The target is glutaredoxin from Natranaerobius.

Target sequence: MSEKVELFTTPTCPACKQVKSYLEEQGVDYVEHDISQDDEARKRMAEETGQMVVPIAKIGDDYIVGFDKEEYDRLLQL

Starting antibody Fv, numbered sequentially along each chain: VH: EVQLQQSGAELVKPGASVKLSCTASGFTFTDYLMHWVKQRPEQGLEWIGRIIPFAGSTKYDPKFQGKATITADTSSNAAYLQLSSLTSEDTAVYFCARFEFALDYWGQGTLVTVSS VL: DIVLTQSPASLAVSLGQRATISCRASESVAAFGNENLHWYQQKPGQPPKLLIYRASNLESGIPTRFSGSGSRTDFTLTINPVEADDVATYYCQQTAGASWAFGGGTKLEIK

Predicted structure:
Amino acid sequence: MSEKVELFTTPTCPACKQVKSYLEEQGVDYVEHDISQDDEARKRMAEETGQMVVPIAKIGDDYIVGFDKEEYDRLLQL
Amino acid sequence: EVQLQQSGAELVKPGASVKLSCTASGFTFTDYLMHWVKQRPEQGLEWIGRIIPFAGSTKYDPKFQGKATITADTSSNAAYLQLSSLTSEDTAVYFCARFEFALDYWGQGTLVTVSS
Amino acid sequence: DIVLTQSPASLAVSLGQRATISCRASESVAAFGNENLHWYQQKPGQPPKLLIYRASNLESGIPTRFSGSGSRTDFTLTINPVEADDVATYYCQQTAGASWAFGGGTKLEIK
């Protein structure tokens, strides 16, 4: 069973586009939360990470802030 | 220009309470977290806690649970620190600071002096 | 709780030379895919000023003679070359733990 992936983004975030492109290229399914429109996702992201800057991914119980390909590969076993 | 303007110095008696303010300008207040930091003379910096202004959610260092209460008013772009049951250990400069990747902008500090 | 230990407590360096300040964490500050260790400069009567965030990223407007390195538990702030304007106290901070903490500070002086 693959880990559940949630991705927190905004429409104008270049690094968010990089993460989405990478996950799609690898065939990884994810749920995207646009924090500019979704206040509950924005609140949860901020409370759980202490961060307001996207992209942020939740993979299982772990978070990644920013796009670090090596960290994505590690947590997704790519 | 990003600014965090703090309220003026306080001289207070032991056992009293005080409420300090930190007013933000030059950025969208609800897009950032606000933190409070204590600095006693010669004892360095202590993190008190933070607030997420758009949600009102707070988090505190255990040493300040029951001592400090952090609030925010998004209509006035201000964060507040209330200190209760003041003792001489509370004599310090108190800073507010904005968090992005780290504490990138700081207020000028407010001196609280607790004297008997 | 992640405790930070800075060394040395004070340091005297000649103008034009290199200053090296160490910060050691009791537990790894690696979290969220980042090294959550930051460096600040503080001069008397002033608030702290951010120099380096996430171990090695230079804050905008900070001279390139400041640099940071390290990972997990061992971190270094380097000032090279030291200038007169660098007389200050330097603090590390971690933002990885449930509660955040600063190191005890390092006073830099010109000898």
């Amino acid at each position: 069973m693959s880990e559940k992936v949630e991705l927190f983004t905004t429409p104008t975030c270049p690094a968010c586009k990089q993460v989405k492109s990478y996950l799609e290229e690898q065939g990884v399914d994810y749920v995207e939360h646009d924090i500019s429109q979704d206040d509950e996702a924005r609140k949860r992201m901020a409370e759980e990470t202490g961060q307001m800057v996207v992209p942020i991914a939740k993979i299982g119980d772990d978070y990644i802030v920013g796009f670090d390909k090596e960290e994505y590969d590690r947590l997704l076993q790519l | 220009e990003v600014q965090l303007q703090q309220s003026g110095a306080e001289l207070v008696k032991p056992g009293a309470s005080v409420k300090l303010s930190c007013t933000a300008s030059g950025f969208t207040f609800t897009d950032y977290l606000m933190h409070w930091v204590k600095q006693r003379p010669e004892q360095g910096l202590e993190w008190i806690g933070r607030i997420i202004p758009f949600a009102g959610s707070t988090k505190y260092d255990p040493k300040f649970q029951g001592k400090a209460t952090i609030t925010a008013d998004t209509s006035s772009n201000a964060a507040y620190l209330q200190l209760s049951s003041l003792t001489s250990e509370d004599t310090a400069v108190y800073f507010c600071a904005r968090f992005e990747f780290a504490l990138d902008y700081w207020g000028q500090g407010t001196l609280v002096t607790v004297s008997s | 709780d992640i405790v930070l230990t800075q060394s040395p407590a004070s340091l005297a360096v000649s103008l034009g030379q290199r200053a090296t300040i160490s910060c050691r964490a009791s537990e790894s500050v690696a979290a969220f895919g980042n090294e959550n260790l930051h460096w600040y400069q503080q001069k008397p009567g002033q608030p702290p000023k951010l120099l380096i965030y996430r171990a090695s990223n230079l804050e905008s407007g900070i001279p390139t003679r400041f640099s940071g390195s390290g990972s997990r538990t061992d971190f270094t702030l380097t000032i090279n070359p030291v200038e007169a304007d660098d007389v200050a106290t330097y603090y590390c901070q971690q933002t990885a733990g449930a509660s955040w903490a600063f190191g005890g500070g390092t006073k830099l002086e010109i000898k």

All structures and binding outcomes here are computed predictions, and none has been measured.

## Design 1: H:Phe54Tyr/L:Gly33Lys

With H:Phe54Tyr/L:Gly33Lys, the antibody is predicted to bind much worse than the starting sequence. (H: and L: mark its heavy and light chains; target residues have no prefix.) H:Phe54, in CDR-H2, lies against the helix residues Arg42 and Lys43 and the loop residue Met52, all of which offer an aromatic ring long nonpolar surfaces. L:Gly33, in CDR-L1, only grazes Tyr63, Asp68 and Glu71.

The variant has no reliable pose from which to read new contacts. The tyrosine hydroxyl may be hard to accommodate, or lysine may be too large despite the acidic residues nearby. The starting sequence remains the parent sequence.

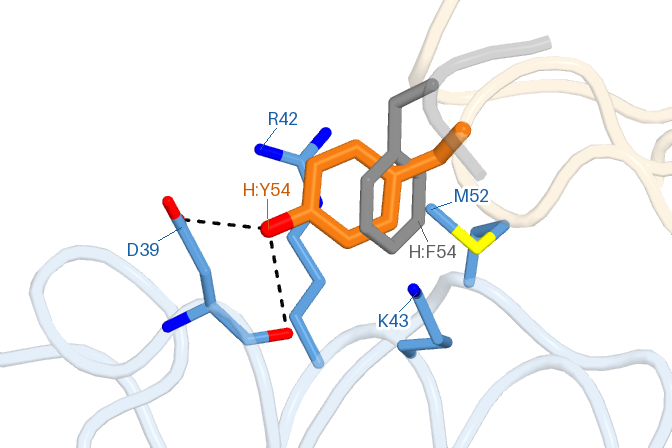
H:Phe54Tyr beside target Asp39, Arg42, Lys43 and Met52, with the old side chain in gray, the new one in orange and target residues in blue. The close-ups each come from a single predicted structure, whose polar contacts are dashed; the text goes by what most predictions agree on, which may be fewer bonds.

## Design 2: H:Ala55Asp/L:Arg54Phe

The modelled interaction gets far weaker with H:Ala55Asp/L:Arg54Phe. In the parent sequence, H:Ala55 of CDR-H2 rests against Lys43, while L:Arg54 of CDR-L2 brushes Gln51 and Val65.

Aspartate next to a lysine might form a salt bridge, but the model cannot place this variant with confidence. A carboxylate may be costly to bury where a methyl group sat, though the light-chain edit could also be responsible. Neither is kept.

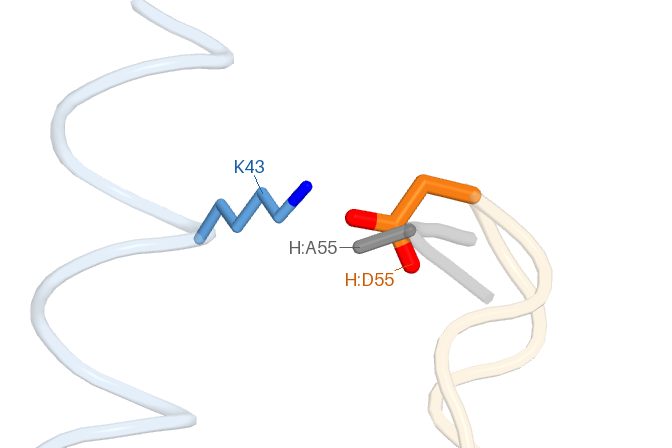
H:Ala55Asp next to target Lys43.

## Design 3: H:Asp31Asn/L:Phe32Leu

H:Asp31Asn/L:Phe32Leu is predicted to bind better. At H:31, in CDR-H1, the salt bridge to Arg42 becomes a neutral hydrogen bond. At L:32, in CDR-L1, leucine keeps the phenylalanine's contacts with Thr49 and the strand residues Tyr63 and Val65, along with its backbone-to-backbone hydrogen bond to Val65. It also reaches Gln51.

An aliphatic side chain may fit this largely nonpolar patch better than a rigid ring, and asparagine costs less to desolvate than aspartate. Either edit could supply the gain, and both enter the parent sequence.

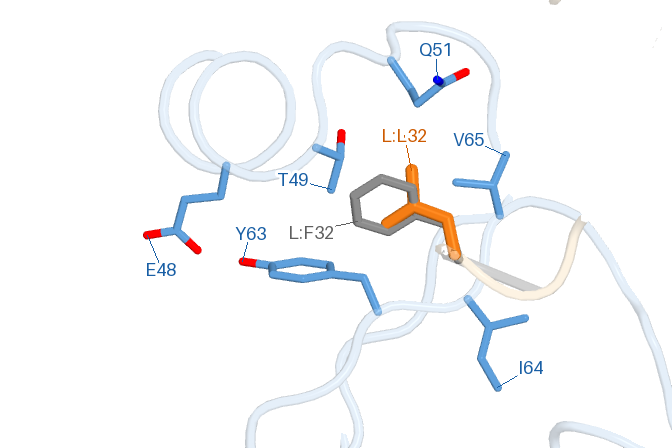
L:Phe32Leu among target Thr49, Gln51, Tyr63 and Val65.

## Design 4: L:Leu32Met

L:Leu32Met on its own is predicted to bind more tightly still. Methionine retains the packing against Thr49, Tyr63 and Val65 and the backbone hydrogen bond, but gives up Gln51.

The contacts alone therefore do not explain the gain. Possibly the flexible, unbranched side chain follows the strand's surface more comfortably. Methionine is carried forward.

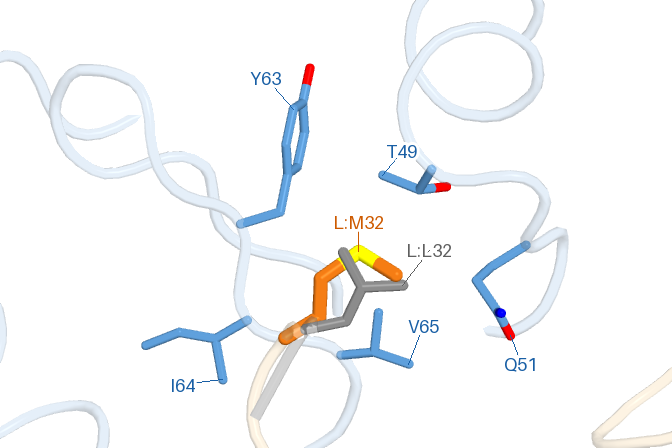
L:Leu32Met with target Thr49, Gln51, Tyr63 and Val65.

## Design 5: H:Thr30Val/L:Gly33Ser

For H:Thr30Val/L:Gly33Ser, predicted binding is much weaker. H:30, in CDR-H1, hydrogen bonds to Arg42 through its backbone, and valine preserves that bond. Serine at L:33 presses against Ile64, Asp68 and Glu71, where glycine only skimmed the two acidic residues.

Closer contact is not necessarily favorable. Serine may crowd the target or disturb a loop shape that needs glycine, although losing the threonine hydroxyl could matter too. The parent sequence stays as it is.

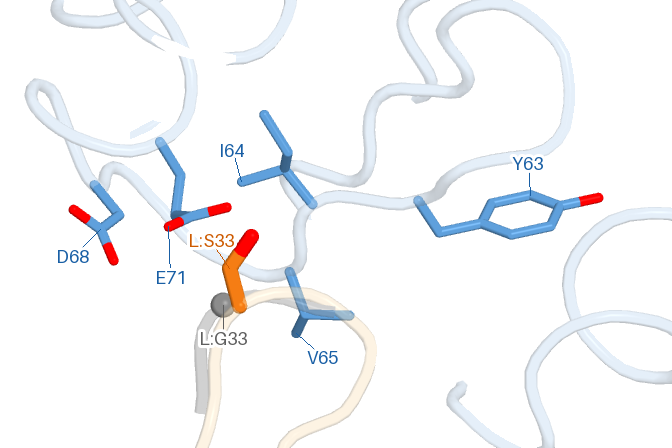
L:Gly33Ser facing target Ile64, Asp68 and Glu71.

## Design 6: H:Phe99His/L:Gly33Glu

The pair H:Phe99His/L:Gly33Glu is predicted to bind far worse, and its placement on the target is uncertain. H:Phe99, in CDR-H3, ordinarily leans on the loop residue Gln51, and histidine makes that ring smaller and more polar.

Glutamate at L:33 would bring both bulk and negative charge toward Asp68 and Glu71. That is a plausible cause, but the effects cannot be separated, and both edits are dropped.

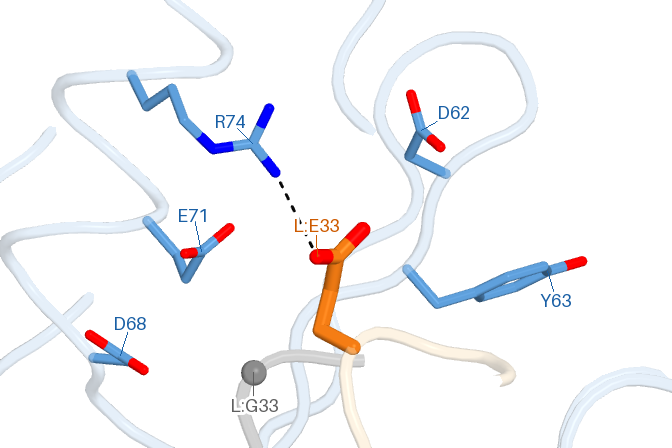
L:Gly33Glu near target Tyr63, Asp68, Glu71 and Arg74.

## Design 7: L:Gly33Leu

L:Gly33Leu alone makes the modelled interaction much weaker. Leucine settles against Ile64 and Glu71, replacing glycine's faint contact with Asp68 and Glu71.

This time the loss belongs to L:33. Designs with lysine, serine, glutamate and leucine here all fare badly, which suggests that the trouble is having a side chain at all. Glycine may leave necessary room, or allow backbone angles that help the neighboring L:32 meet the target strand. It stays in the parent sequence.

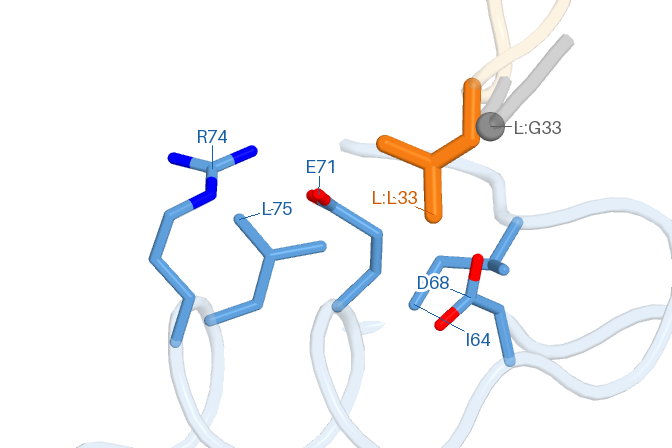
L:Gly33Leu alongside target Ile64, Asp68 and Glu71.

## Design 8: H:Ala55Trp

With H:Ala55Trp, the antibody is predicted to bind far more weakly. Alanine's small contact with Lys43 gives way to a complex with no dependable pose.

Tryptophan can pair well with lysine when there is space, but this position probably sits too close to the helix. Limited room would also fit the earlier aspartate result. Alanine is retained.

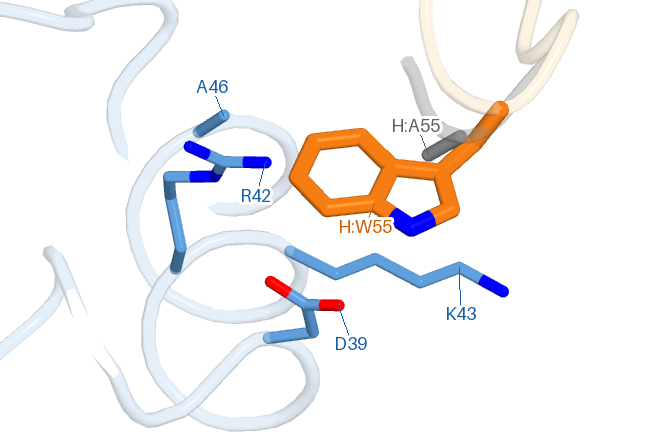
H:Ala55Trp by target Asp39, Arg42, Lys43 and Ala46.

## Design 9: H:Phe99Ala/H:Glu100Gly

Two CDR-H3 edits, H:Phe99Ala/H:Glu100Gly, give a design predicted to bind worse. Alanine has no consistent contact with the target, so the packing on Gln51 disappears. H:Glu100 only grazes Gln51 and Val53 in the current parent sequence, and glycine does the same.

The lost ring is the visible difference, but glycine could also loosen the loop. Neither edit is adopted.

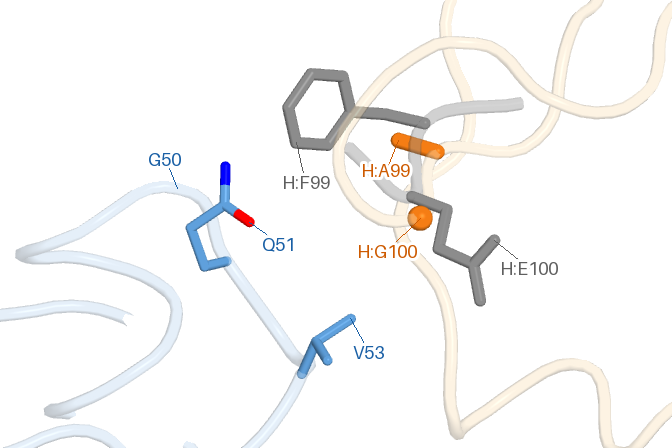
H:Phe99Ala/H:Glu100Gly opposite target Gly50, Gln51 and Val53.

## Design 10: H:Phe99Leu

H:Phe99Leu is predicted to bind about as well as the parent sequence. Leucine makes light contact with Gly50 and Gln51, in place of the ring's firmer contact with Gln51.

An aromatic ring thus seems dispensable here, at least when another sizeable hydrophobic residue replaces it. With no clear gain, phenylalanine stays.

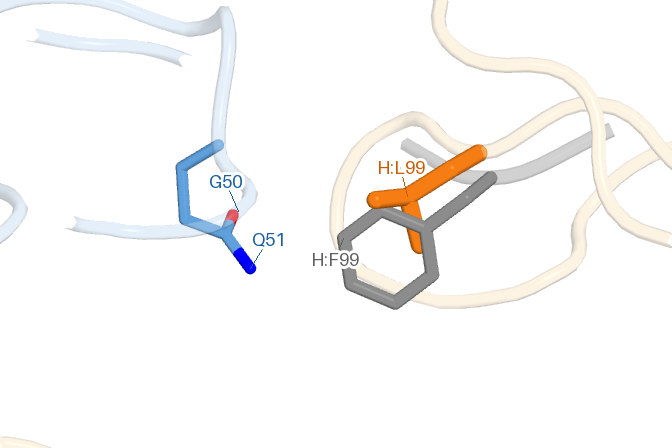
H:Phe99Leu near target Gly50 and Gln51.

## Design 11: H:Asn31Lys/H:Ser57Asp

Modelled binding weakens sharply with H:Asn31Lys/H:Ser57Asp, and no trustworthy pose emerges. In the parent sequence, H:Asn31 hydrogen bonds to Arg42, and H:Ser57 of CDR-H2 both touches and hydrogen bonds to Glu47 on the same helix.

Each edit puts a like charge beside the former partner: lysine by arginine, and aspartate by glutamate. Repulsion at either site could account for the loss. Both edits are discarded.

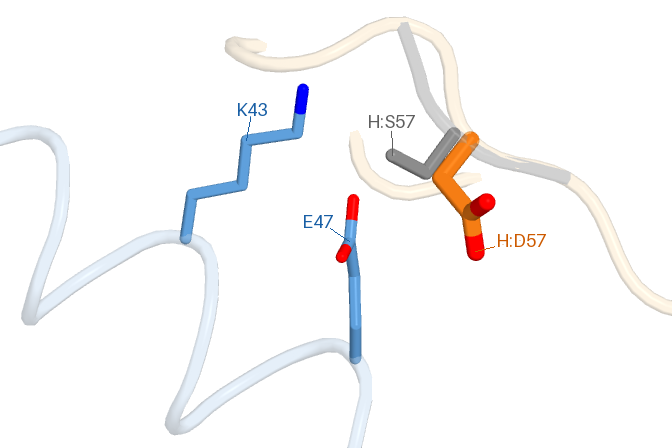
H:Ser57Asp with target Lys43 and Glu47.

## Design 12: H:Phe54Asn

The single edit H:Phe54Asn is predicted to bind much worse. It removes the ring lying across Arg42, Lys43 and Met52, and the model no longer settles on a convincing complex.

A short polar amide probably cannot cover those side chains as phenylalanine does. Tyrosine keeps the ring but adds polarity, and its design also fared badly, though with a second edit present. Phenylalanine remains.

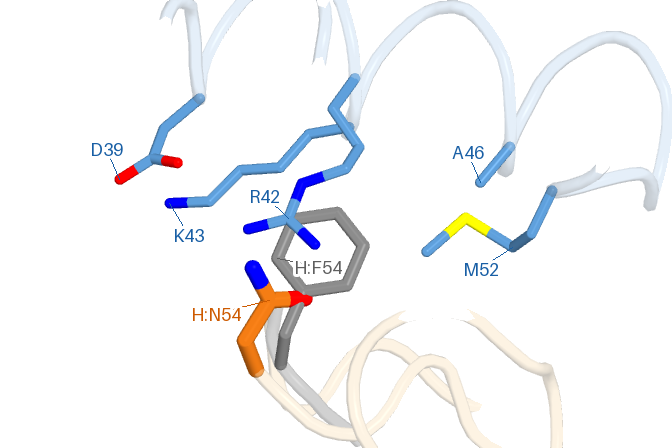
H:Phe54Asn among target Arg42, Lys43, Ala46 and Met52.

## Design 13: H:Leu33Ile

The modelled interaction gets stronger with H:Leu33Ile. Leucine at this CDR-H1 position contacts Gly50 and Met52; isoleucine keeps both and adds Gln51 between them.

The two side chains are equal in size and similarly hydrophobic, so shape is the likely explanation. Branching nearer the backbone may seat the residue more snugly against the target loop. Isoleucine joins the parent sequence.

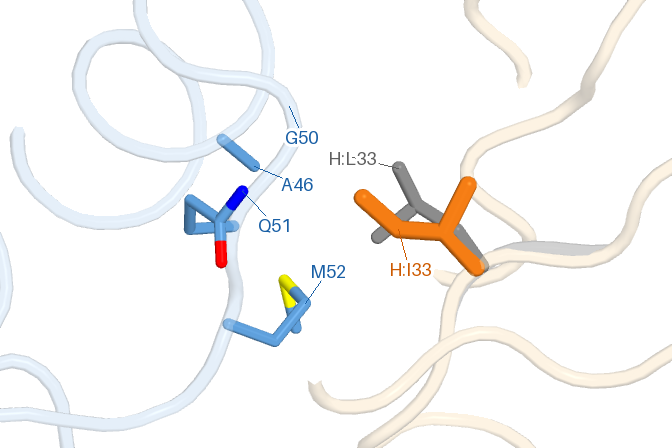
H:Leu33Ile against target Gly50, Gln51 and Met52.

## Design 14: H:Ala55Asp/L:Arg54Met

H:Ala55Asp/L:Arg54Met is predicted to bind far more weakly than the updated parent sequence. The edits replace the alanine resting on Lys43 and the arginine skimming Gln51 and Val65, and the resulting pose is too uncertain to interpret.

As in design 2, aspartate is the suspect, given the apparent lack of room at H:55. However, both designs also remove L:Arg54, so its role remains unresolved. Neither edit is carried forward.

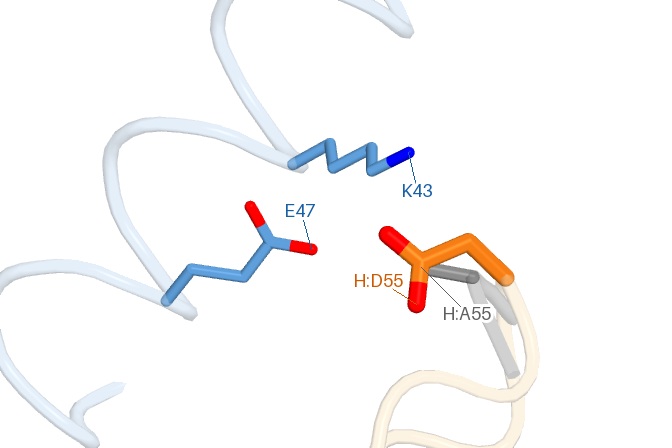
H:Ala55Asp near target Lys43 and Glu47, with the variant laid onto the earlier design's pose.

## Design 15: H:Phe99Leu

Repeating H:Phe99Leu, now with H:Ile33 present, leaves predicted binding essentially unchanged. Leucine again trades firm contact with Gln51 for a light touch on Gly50 and Gln51.

The tolerance therefore holds even with isoleucine against the same loop. The parent sequence keeps phenylalanine.

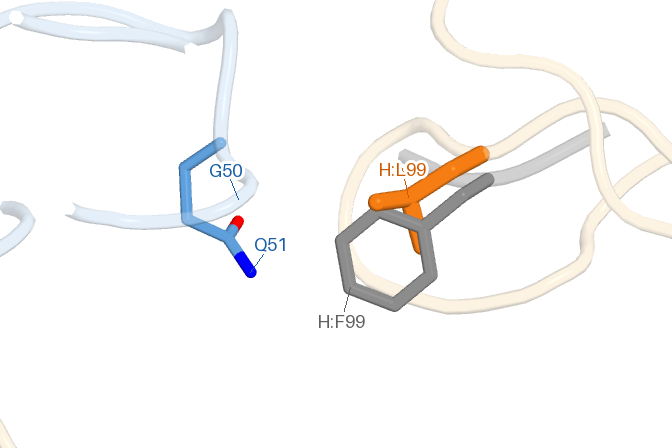
H:Phe99Leu beside target Gly50 and Gln51.

## Design 16: H:Glu100Tyr

With H:Glu100Tyr, the design is predicted to bind worse. Tyrosine sits against Val53, whereas glutamate only brushed Val53 and Gln51.

That looks like useful hydrophobic packing, so the contacts do not account for the loss. The ring might disturb CDR-H3, where H:Phe101 already meets Val53. Glutamate is kept.

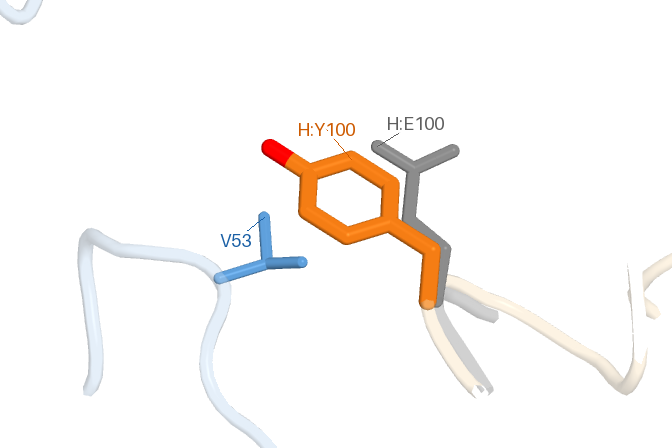
H:Glu100Tyr next to target Val53.

## The best design and what the target favors

Design 13 is the best overall. It carries H:Asp31Asn/H:Leu33Ile/L:Phe32Met, has a confidently modelled interface, and is predicted to bind far better than the starting antibody.

Final sequence: VH: EVQLQQSGAELVKPGASVKLSCTASGFTFTNYIMHWVKQRPEQGLEWIGRIIPFAGSTKYDPKFQGKATITADTSSNAAYLQLSSLTSEDTAVYFCARFEFALDYWGQGTLVTVSS VL: DIVLTQSPASLAVSLGQRATISCRASESVAAMGNENLHWYQQKPGQPPKLLIYRASNLESGIPTRFSGSGSRTDFTLTINPVEADDVATYYCQQTAGASWAFGGGTKLEIK

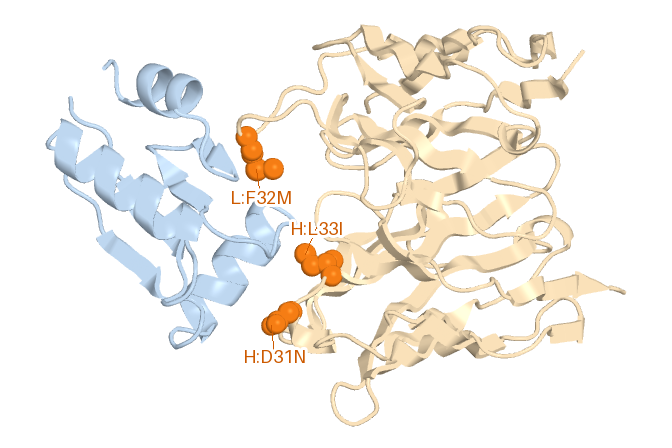
The final complex, with the target in pale blue, the antibody in pale orange and side chains that differ from the start as orange spheres.

Along the target helix, the predictions favor phenylalanine at H:54 over Arg42, Lys43 and Met52, with a small alanine at H:55. H:Ile52 covers Ala46 and Glu47. Neutral hydrogen bonds complete this side: H:Asn31 and the H:Thr30 backbone to Arg42, and H:Ser57 to Glu47.

Against the loop from Gly50 to Val53, they favor well-fitted hydrophobic residues: isoleucine at H:33 and either phenylalanine or leucine at H:99, with H:Phe101 on Val53. At the strand, they prefer methionine at L:32, against Thr49, Tyr63 and Val65. The backbone of Val65 is held by hydrogen bonds from the L:32 backbone and L:Asn34, and L:33 between them is best left as glycine.

The predictions argue against adding a side chain at L:33, enlarging H:55, putting a small polar residue at H:54 or placing tyrosine at H:100. Like charges facing Arg42 or Glu47 also look risky, though they were only tried together. Overall, the modelled gains come from modest changes to residues already touching the target, and extra contact alone is a poor guide.